The nanobody in this run covers a largely helical face of an RNA-binding protein from Natrialbaceae, whose sequence here may represent a single domain. All structures and binding effects are model predictions, and experiments could show otherwise.

Target sequence: MRSLAVSPDDVVNAYIYTQENPGEAVLRVTPPFHGRMRARLHVYRVDDTHMTGALHIRPAELIADDVVDAYPRLEDTVETSVDETDTERLRERHADSHEQWRESAMTAIVETITLETPAGPQQVSIKRLG

Starting nanobody: QVQLVESGGGLVQPGGSLRLSCAASGFTLEDSAQYWVRQAPGKGPEWLSHMGLDSSPIKYTDSVKGRFTISRDNAKNTLYLQMNSLKPDDTAVYYCVAFDTIGNPAFYWGQGTQVTVSS

Backbone model:
């Protein structure tokens, strides 16, 4: 595998999902593996990789680290708004921060990753779909 | 149109119980993450509880842990907050919040319901 095509929406939505529902969304690649593959958003309850041989890629690995670190969690917005007495302003602040973060993440997909494969580590180019 | 409508608030004595409901329309709660947030008069907001898809994981802030229980009835598309052993400090407007992860990813807030705990 030399390149991996991803939808930025899939990557960003998978990341948001993991922040709101930890450990249950990935980008998934299924065998047989070729030089040019596509990873797709995969939400799961039972990990079936031992049966299918699929590779799971954490969405955090596909987004620039500084953008990942800046995700606006609702808990954090509420905790930093202790002086805010107007709930409508709290809602607007969080919605604005989340939308701004999403726009930033859509443009911050990394250009390469290192995948751990049965044949050992492989450096893979990321191709943005759409 | 996406809507969250809270109900079940009211006046209750200390030590009493209330069950808040949050009915959702325009999207499916089963496909979303849910929260409860409250705001007491003249104070900052307080995050109370978070429930992910399939009711797991569930988190509570320390001040309500063991007294409040978040739950969801998927057939009724309704979120609940069971509040037991209520204290005067629990007096607040309670808001349900949902994040729709499958449709158009966005946070939705209800209008709030008043809970008053007083002798």
């Amino acid at each position: 595998m030399r390149s991996l095509a991803v939808s930025p929406d899939d990557v960003v939505n998978a990341y948001i999902y993991t922040q709101e529902n930890p450990g249950e969304a990935v980008l998934r690649v299924t065998p047989p593996f070729h030089g040019r593959m596509r990873a797709r958003l995969h939400v799961y309850r039972v990990d079936d990789t031992h049966m299918t041989g699929a590779l799971h890629i954490r969405p955090a690995e596909l987004i620039a680290d500084d953008v990942v670190d800046a995700y606006p969690r609702l808990e954090d917005t509420v905790e930093t708004s202790v002086d805010e007495t107007d709930t409508e302003r709290l809602r607007e602040r969080h919605a604005d921060s989340h939308e701004q973060w999403r726009e930033s993440a859509m443009t911050a997909i990394v250009e390469t990753i290192t995948l751990e494969t049965p044949a050992g580590p492989q450096q893979v180019s990321i191709k943005r779909l759409g | 149109q996406v809507q969250l409508v809270e109900s079940g608030g009211g006046l209750v004595q200390p030590g009493g119980s209330l069950r808040l409901s949050c009915a959702a329309s325009g999207f499916t709660l089963e496909d979303s993450a849910q929260y409860w947030v409250r705001q007491a008069p003249g104070k900052g907001p307080e995050w109370l509880s978070h429930m992910g898809l399939d009711s797991s994981p569930i988190k509570y802030t320390d001040s309500v842990k063991g007294r409040f229980t978040i739950s969801r009835d998927n057939a009724k598309n309704t979120l609940y907050l069971q509040m037991n052993s209520l204290k005067p400090d629990d007096t607040a407007v309670y808001y349900c919040v949902a994040f729709d992860t499958i449709g158009n990813p966005a946070f939705y807030w209800g209008q709030g319901t008043q809970v008053t705990v007083s002798s």

Numbering runs sequentially along each chain, without an antibody scheme. At the start, the binder's CDRs lie against target Ile16, Tyr17, Glu20 and Asn21 and reach Leu74, His94 and His98, while its framework covers target Val78, Thr87 and Leu90. Each round mutates the parent, meaning the best design so far.

Round 1 makes F107W in CDR3, where the phenylalanine rests against target Glu20, His94 and His98. Computed binding goes up, and the variant becomes the parent. The tryptophan keeps both histidines and trades Glu20 for target Leu74 and Ala95, so its larger ring probably fills this partly nonpolar site better.

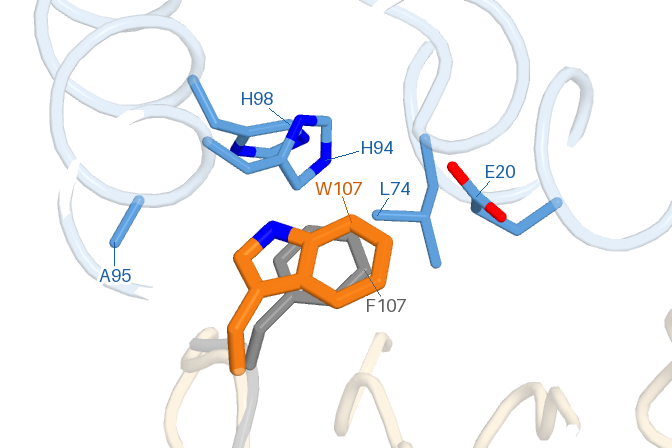
F107W beside target Glu20, Leu74, His94 and His98, with the old side chain gray, the new one orange and target residues blue. Only one of the repeated predictions is pictured each time, with dashes for its possible hydrogen bonds; the text goes by what most predictions agree on, which may be fewer bonds.

Round 2 introduces K59E in CDR2, replacing a lysine that forms a salt bridge with target Glu75 in the parent. The modelled interface deteriorates sharply, and the mutation is dropped. The variant cannot be placed reliably on the target, plausibly because an attraction has become a repulsion between two carboxylates.

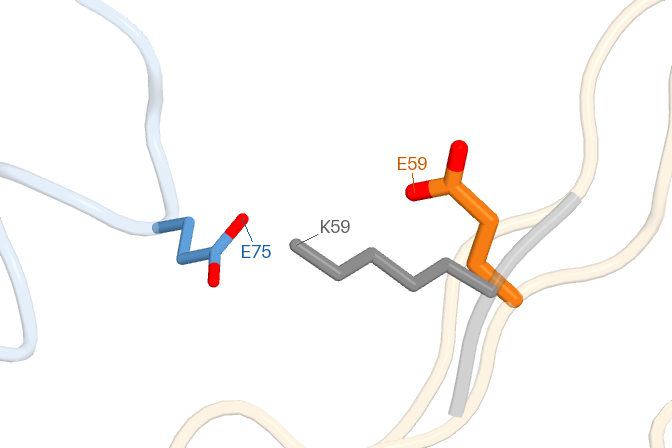
K59E near target Glu75, with the variant laid onto the parent's pose.

In round 3, Y35D replaces a CDR1 tyrosine that hydrogen-bonds to target Glu20 and leans on Leu74. The calculation strongly disfavors it, so the tyrosine stays. No dependable binding mode emerges. Aspartate likely falls short of the leucine and brings a negative charge toward Glu20.

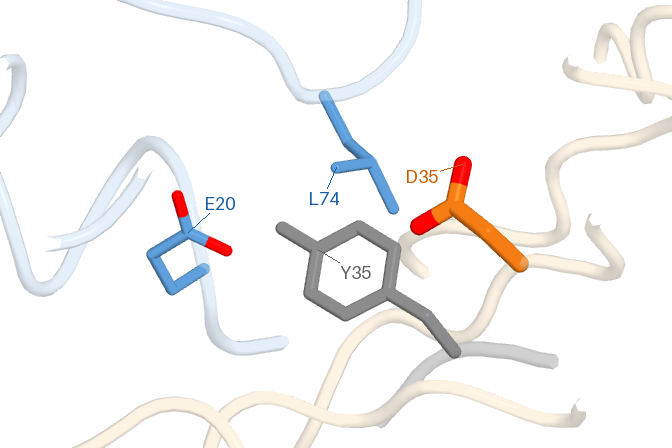
Y35D with target Glu20 and Leu74.

Round 4 tests I58L at a CDR2 position that only grazes target Glu20, Asn21 and Pro22. Computed binding is essentially unchanged, and the parent stands. Leucine just brushes Pro22, which suggests that branching matters little at this peripheral site.

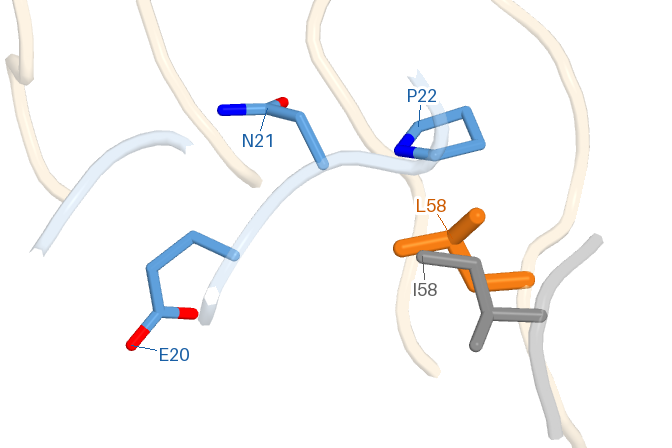
I58L with target Glu20, Asn21 and Pro22.

Round 5 shortens the same lightly touching isoleucine with I58V. The two designs are level by the score, and isoleucine is kept. Valine makes no lasting contact, so the original ones probably contribute little.

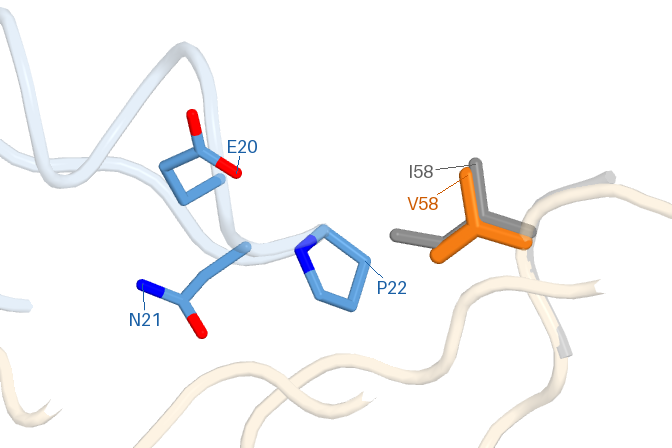
I58V with target Glu20, Asn21 and Pro22.

Round 6 brings W107R to the tryptophan lying against target Leu74, His94, Ala95 and His98. The variant underperforms badly in silico and is discarded. Its position on the target becomes uncertain, presumably because a flexible, charged chain substitutes poorly for a broad aromatic surface.

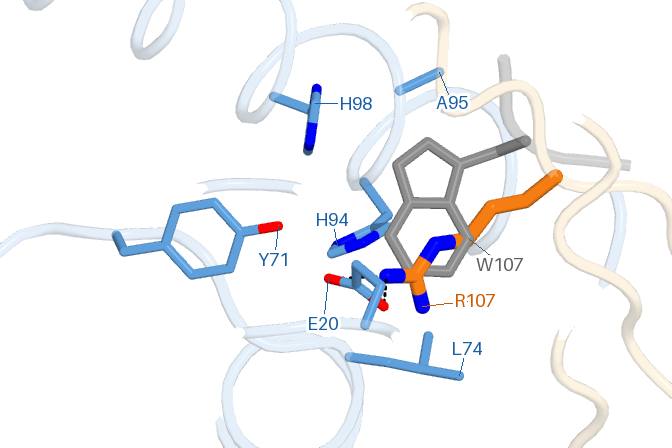
W107R among target Leu74, His94, Ala95 and His98.

In round 7, P57W changes a CDR2 proline that has no consistent contact with the target. The modelled interface improves, giving a new parent. The tryptophan settles against target Pro22. Aromatic rings stack well on proline, and this added contact probably explains the gain.

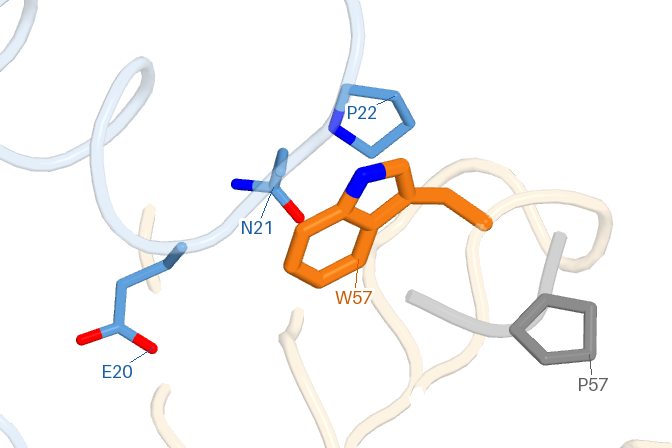
P57W beside target Glu20, Asn21 and Pro22.

Round 8 combines Y35F with G52Q. Binder Tyr35 engages target Glu20 and Leu74, while Gly52 in CDR2 skims target Glu20, Asn21 and Pro22. Computed binding falls steeply, and neither mutation is kept. The model finds no reliable arrangement for the complex. Phenylalanine lacks the hydroxyl that bonds to Glu20, and glutamine may crowd a spot suited to glycine, but the two effects cannot be separated.

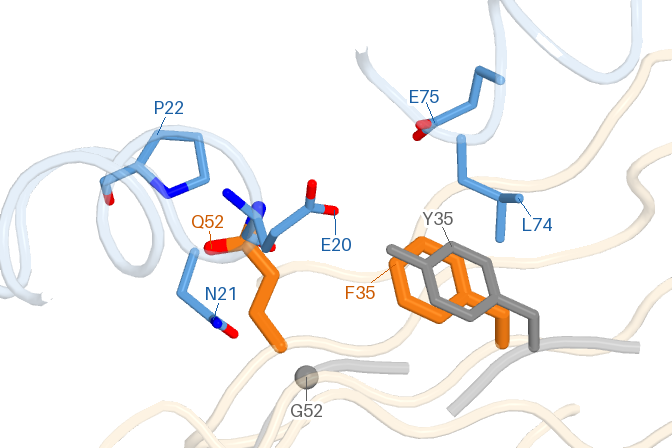
Y35F and G52Q with target Glu20, Asn21, Pro22 and Leu74.

Round 9 pairs L53N in CDR2 with I102L in CDR3. Binder Leu53 lies on target Tyr17 and Asn21, with a backbone hydrogen bond to the latter, whereas Ile102 makes no regular contact. The pair is superior by the score, and both mutations are carried forward. Asn53 keeps the Asn21 contacts and hydrogen-bonds to Tyr17, against which Leu102 now rests. Binder Thr101 also gains a hydrogen bond to target Asn21, although framework Gln39 and Pro45 give up some contacts. Fuller engagement of Tyr17 and Asn21 may be responsible, but neither mutation can be credited alone.

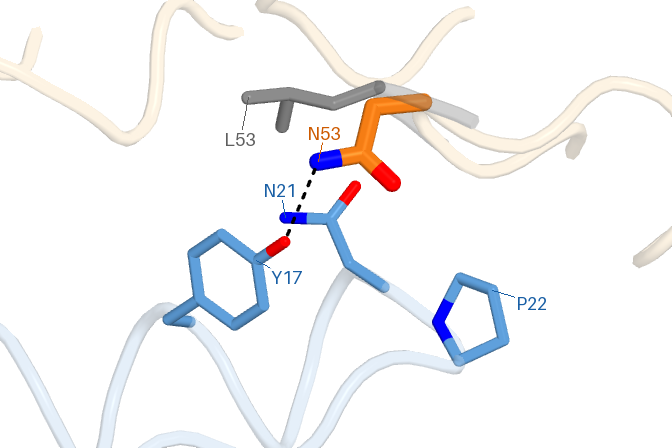
L53N with target Tyr17, Asn21 and Pro22.

Round 10 makes D54W and W107N together. Binder Asp54 touches target Pro22 and forms a salt bridge with Arg45, while Trp107 covers target Leu74, His94 and His98. The modelled interface deteriorates greatly, and the parent is retained. Trp54 lies against Arg45 without the charge pairing, and Asn107 offers only a hydrogen bond to His94. Some framework contacts return, but apparently do not compensate. Either mutation could be costly, and lost aromatic packing at 107 would agree with round 6.

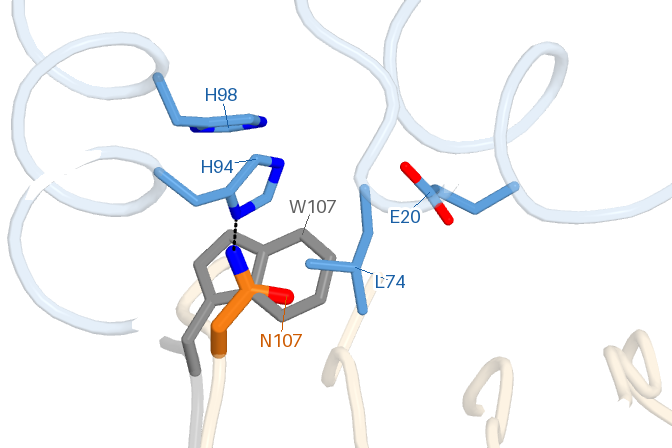
W107N with target Glu20, Leu74, His94 and His98.

In round 11, G103Y adds a ring to a CDR3 glycine that scarcely reaches target Asn13. The calculation shows no real preference, so glycine remains. The tyrosine finds no stable partner and probably faces solvent.

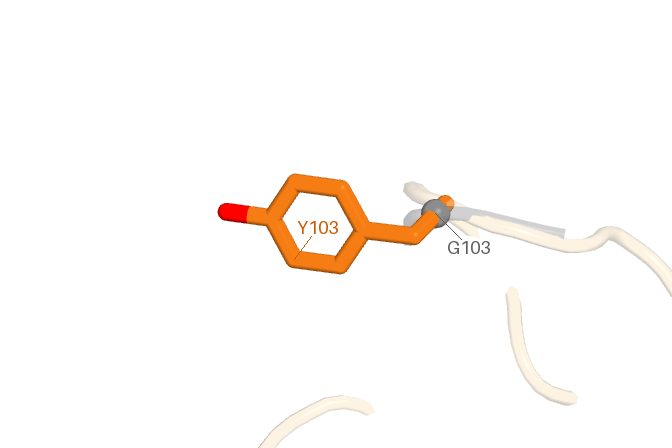
G103Y, with no target residue close enough to be drawn.

Round 12 applies N53M to the asparagine that hydrogen-bonds to target Tyr17 and contacts Asn21. The variant performs on a par with the parent in silico and is not adopted. Methionine lies against both residues and preserves the backbone bond to Asn21, while contacts elsewhere are both gained and lost. Packing can apparently stand in for the Tyr17 hydrogen bond, which cautions against attributing round 9 to that bond alone.

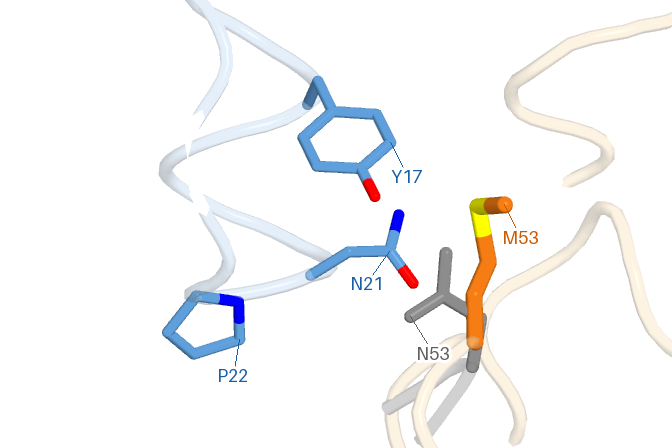
N53M with target Tyr17, Asn21 and Pro22.

Round 13 makes F99A, removing a CDR3 ring that contacts target Ile16, Glu20 and His98. Computed binding goes up, and this design takes over as parent. The alanine itself hardly reaches Glu20, and binder Leu102 leaves target Tyr17. However, binder Pro105 now meets target Ile16, Asn104 hydrogen-bonds to target Asn13, and Asn53 adds a hydrogen bond to target Asn21. The smaller residue may let CDR3 settle more favorably against the helix.

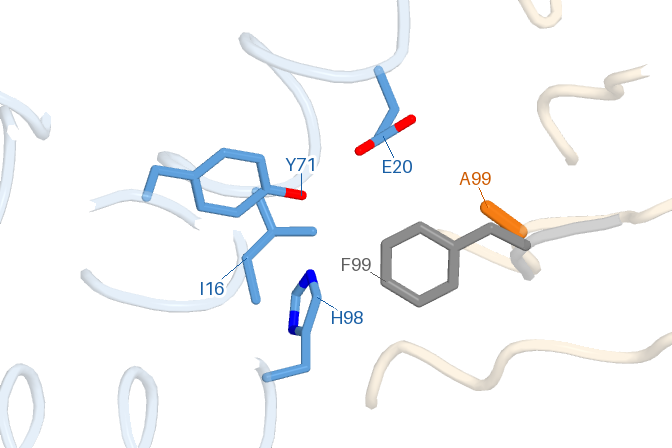
F99A with target Ile16, Glu20, Tyr71 and His98.

Round 14 joins A33H in CDR1 with N53Y. Binder Ala33 sits against target Glu20, and Asn53 hydrogen-bonds to target Tyr17 and Asn21. The variant is far inferior by the score and is set aside. It has no well-defined placement on the target. Both replacements add rings and could overcrowd this patch, though either might be chiefly responsible.

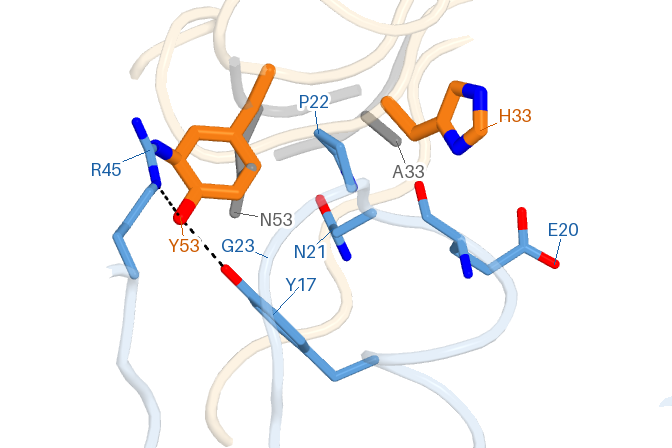
A33H and N53Y with target Tyr17, Glu20, Asn21 and Pro22.

Round 15 revisits G103Y, now that the glycine's backbone hydrogen-bonds to target Asn13. Computed binding holds roughly steady, and the parent is unchanged. Tyrosine keeps the backbone bond, while binder Thr101 and Leu102 gain contacts and Asn104 loses its bond to Asn13. Because position 103 binds through its main chain, the side chain probably matters little.

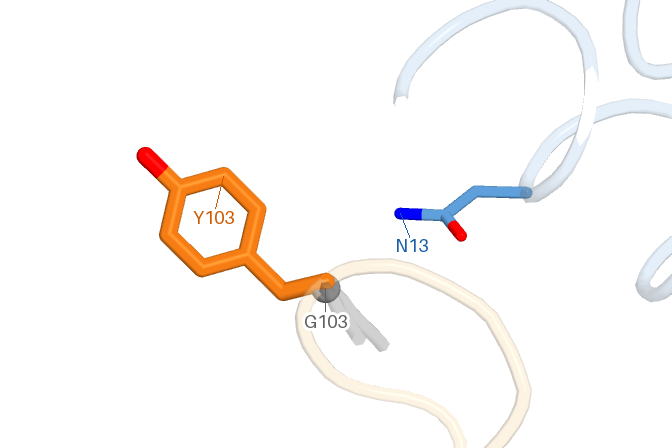
G103Y beside target Asn13.

The best design overall is that of round 13, carrying L53N, P57W, F99A, I102L and F107W. Its interface is confidently modelled, and its predicted binding is far better than that of the starting nanobody.

Final nanobody: QVQLVESGGGLVQPGGSLRLSCAASGFTLEDSAQYWVRQAPGKGPEWLSHMGNDSSWIKYTDSVKGRFTISRDNAKNTLYLQMNSLKPDDTAVYYCVAADTLGNPAWYWGQGTQVTVSS

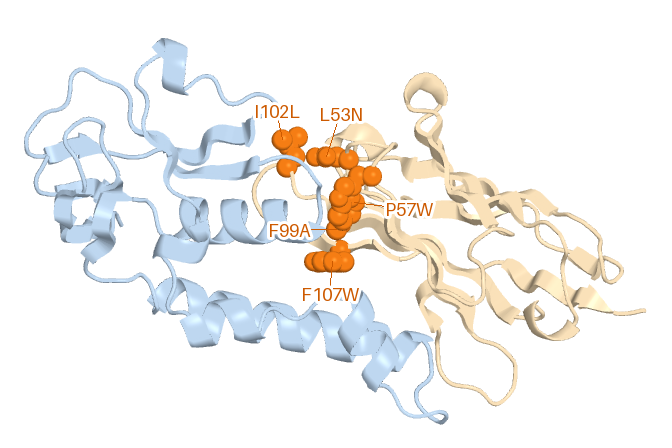
The final complex, with the target pale blue, the binder pale orange and side chains that differ from the start as orange spheres.

On this target, the predictions favor a large aromatic at binder position 107, against target Leu74, His94 and His98, and a tryptophan at 57, against target Pro22. They favor keeping binder Tyr35 for target Glu20 and Leu74, and Lys59 near target Glu75. Alanine is preferred to phenylalanine at 99, apparently leaving room for CDR3 to meet target Asn13 and Ile16. Binder position 53 accepts asparagine or methionine beside target Tyr17 and Asn21, while 58 and 103 are indifferent to the replacements tried. Framework Gln39, Trp47 and Trp109 complete the interface from target Leu74 to Arg91, though they were never varied.

The calculations disfavor acidic residues at binder positions 35 and 59, which face target glutamates, and arginine at 107. More tentatively, since the evidence comes from paired mutations, they favor retaining the Tyr35 hydroxyl and binder Asp54's salt bridge to target Arg45, and avoiding asparagine at 107, added bulk at 33 and 52, and a ring at 53.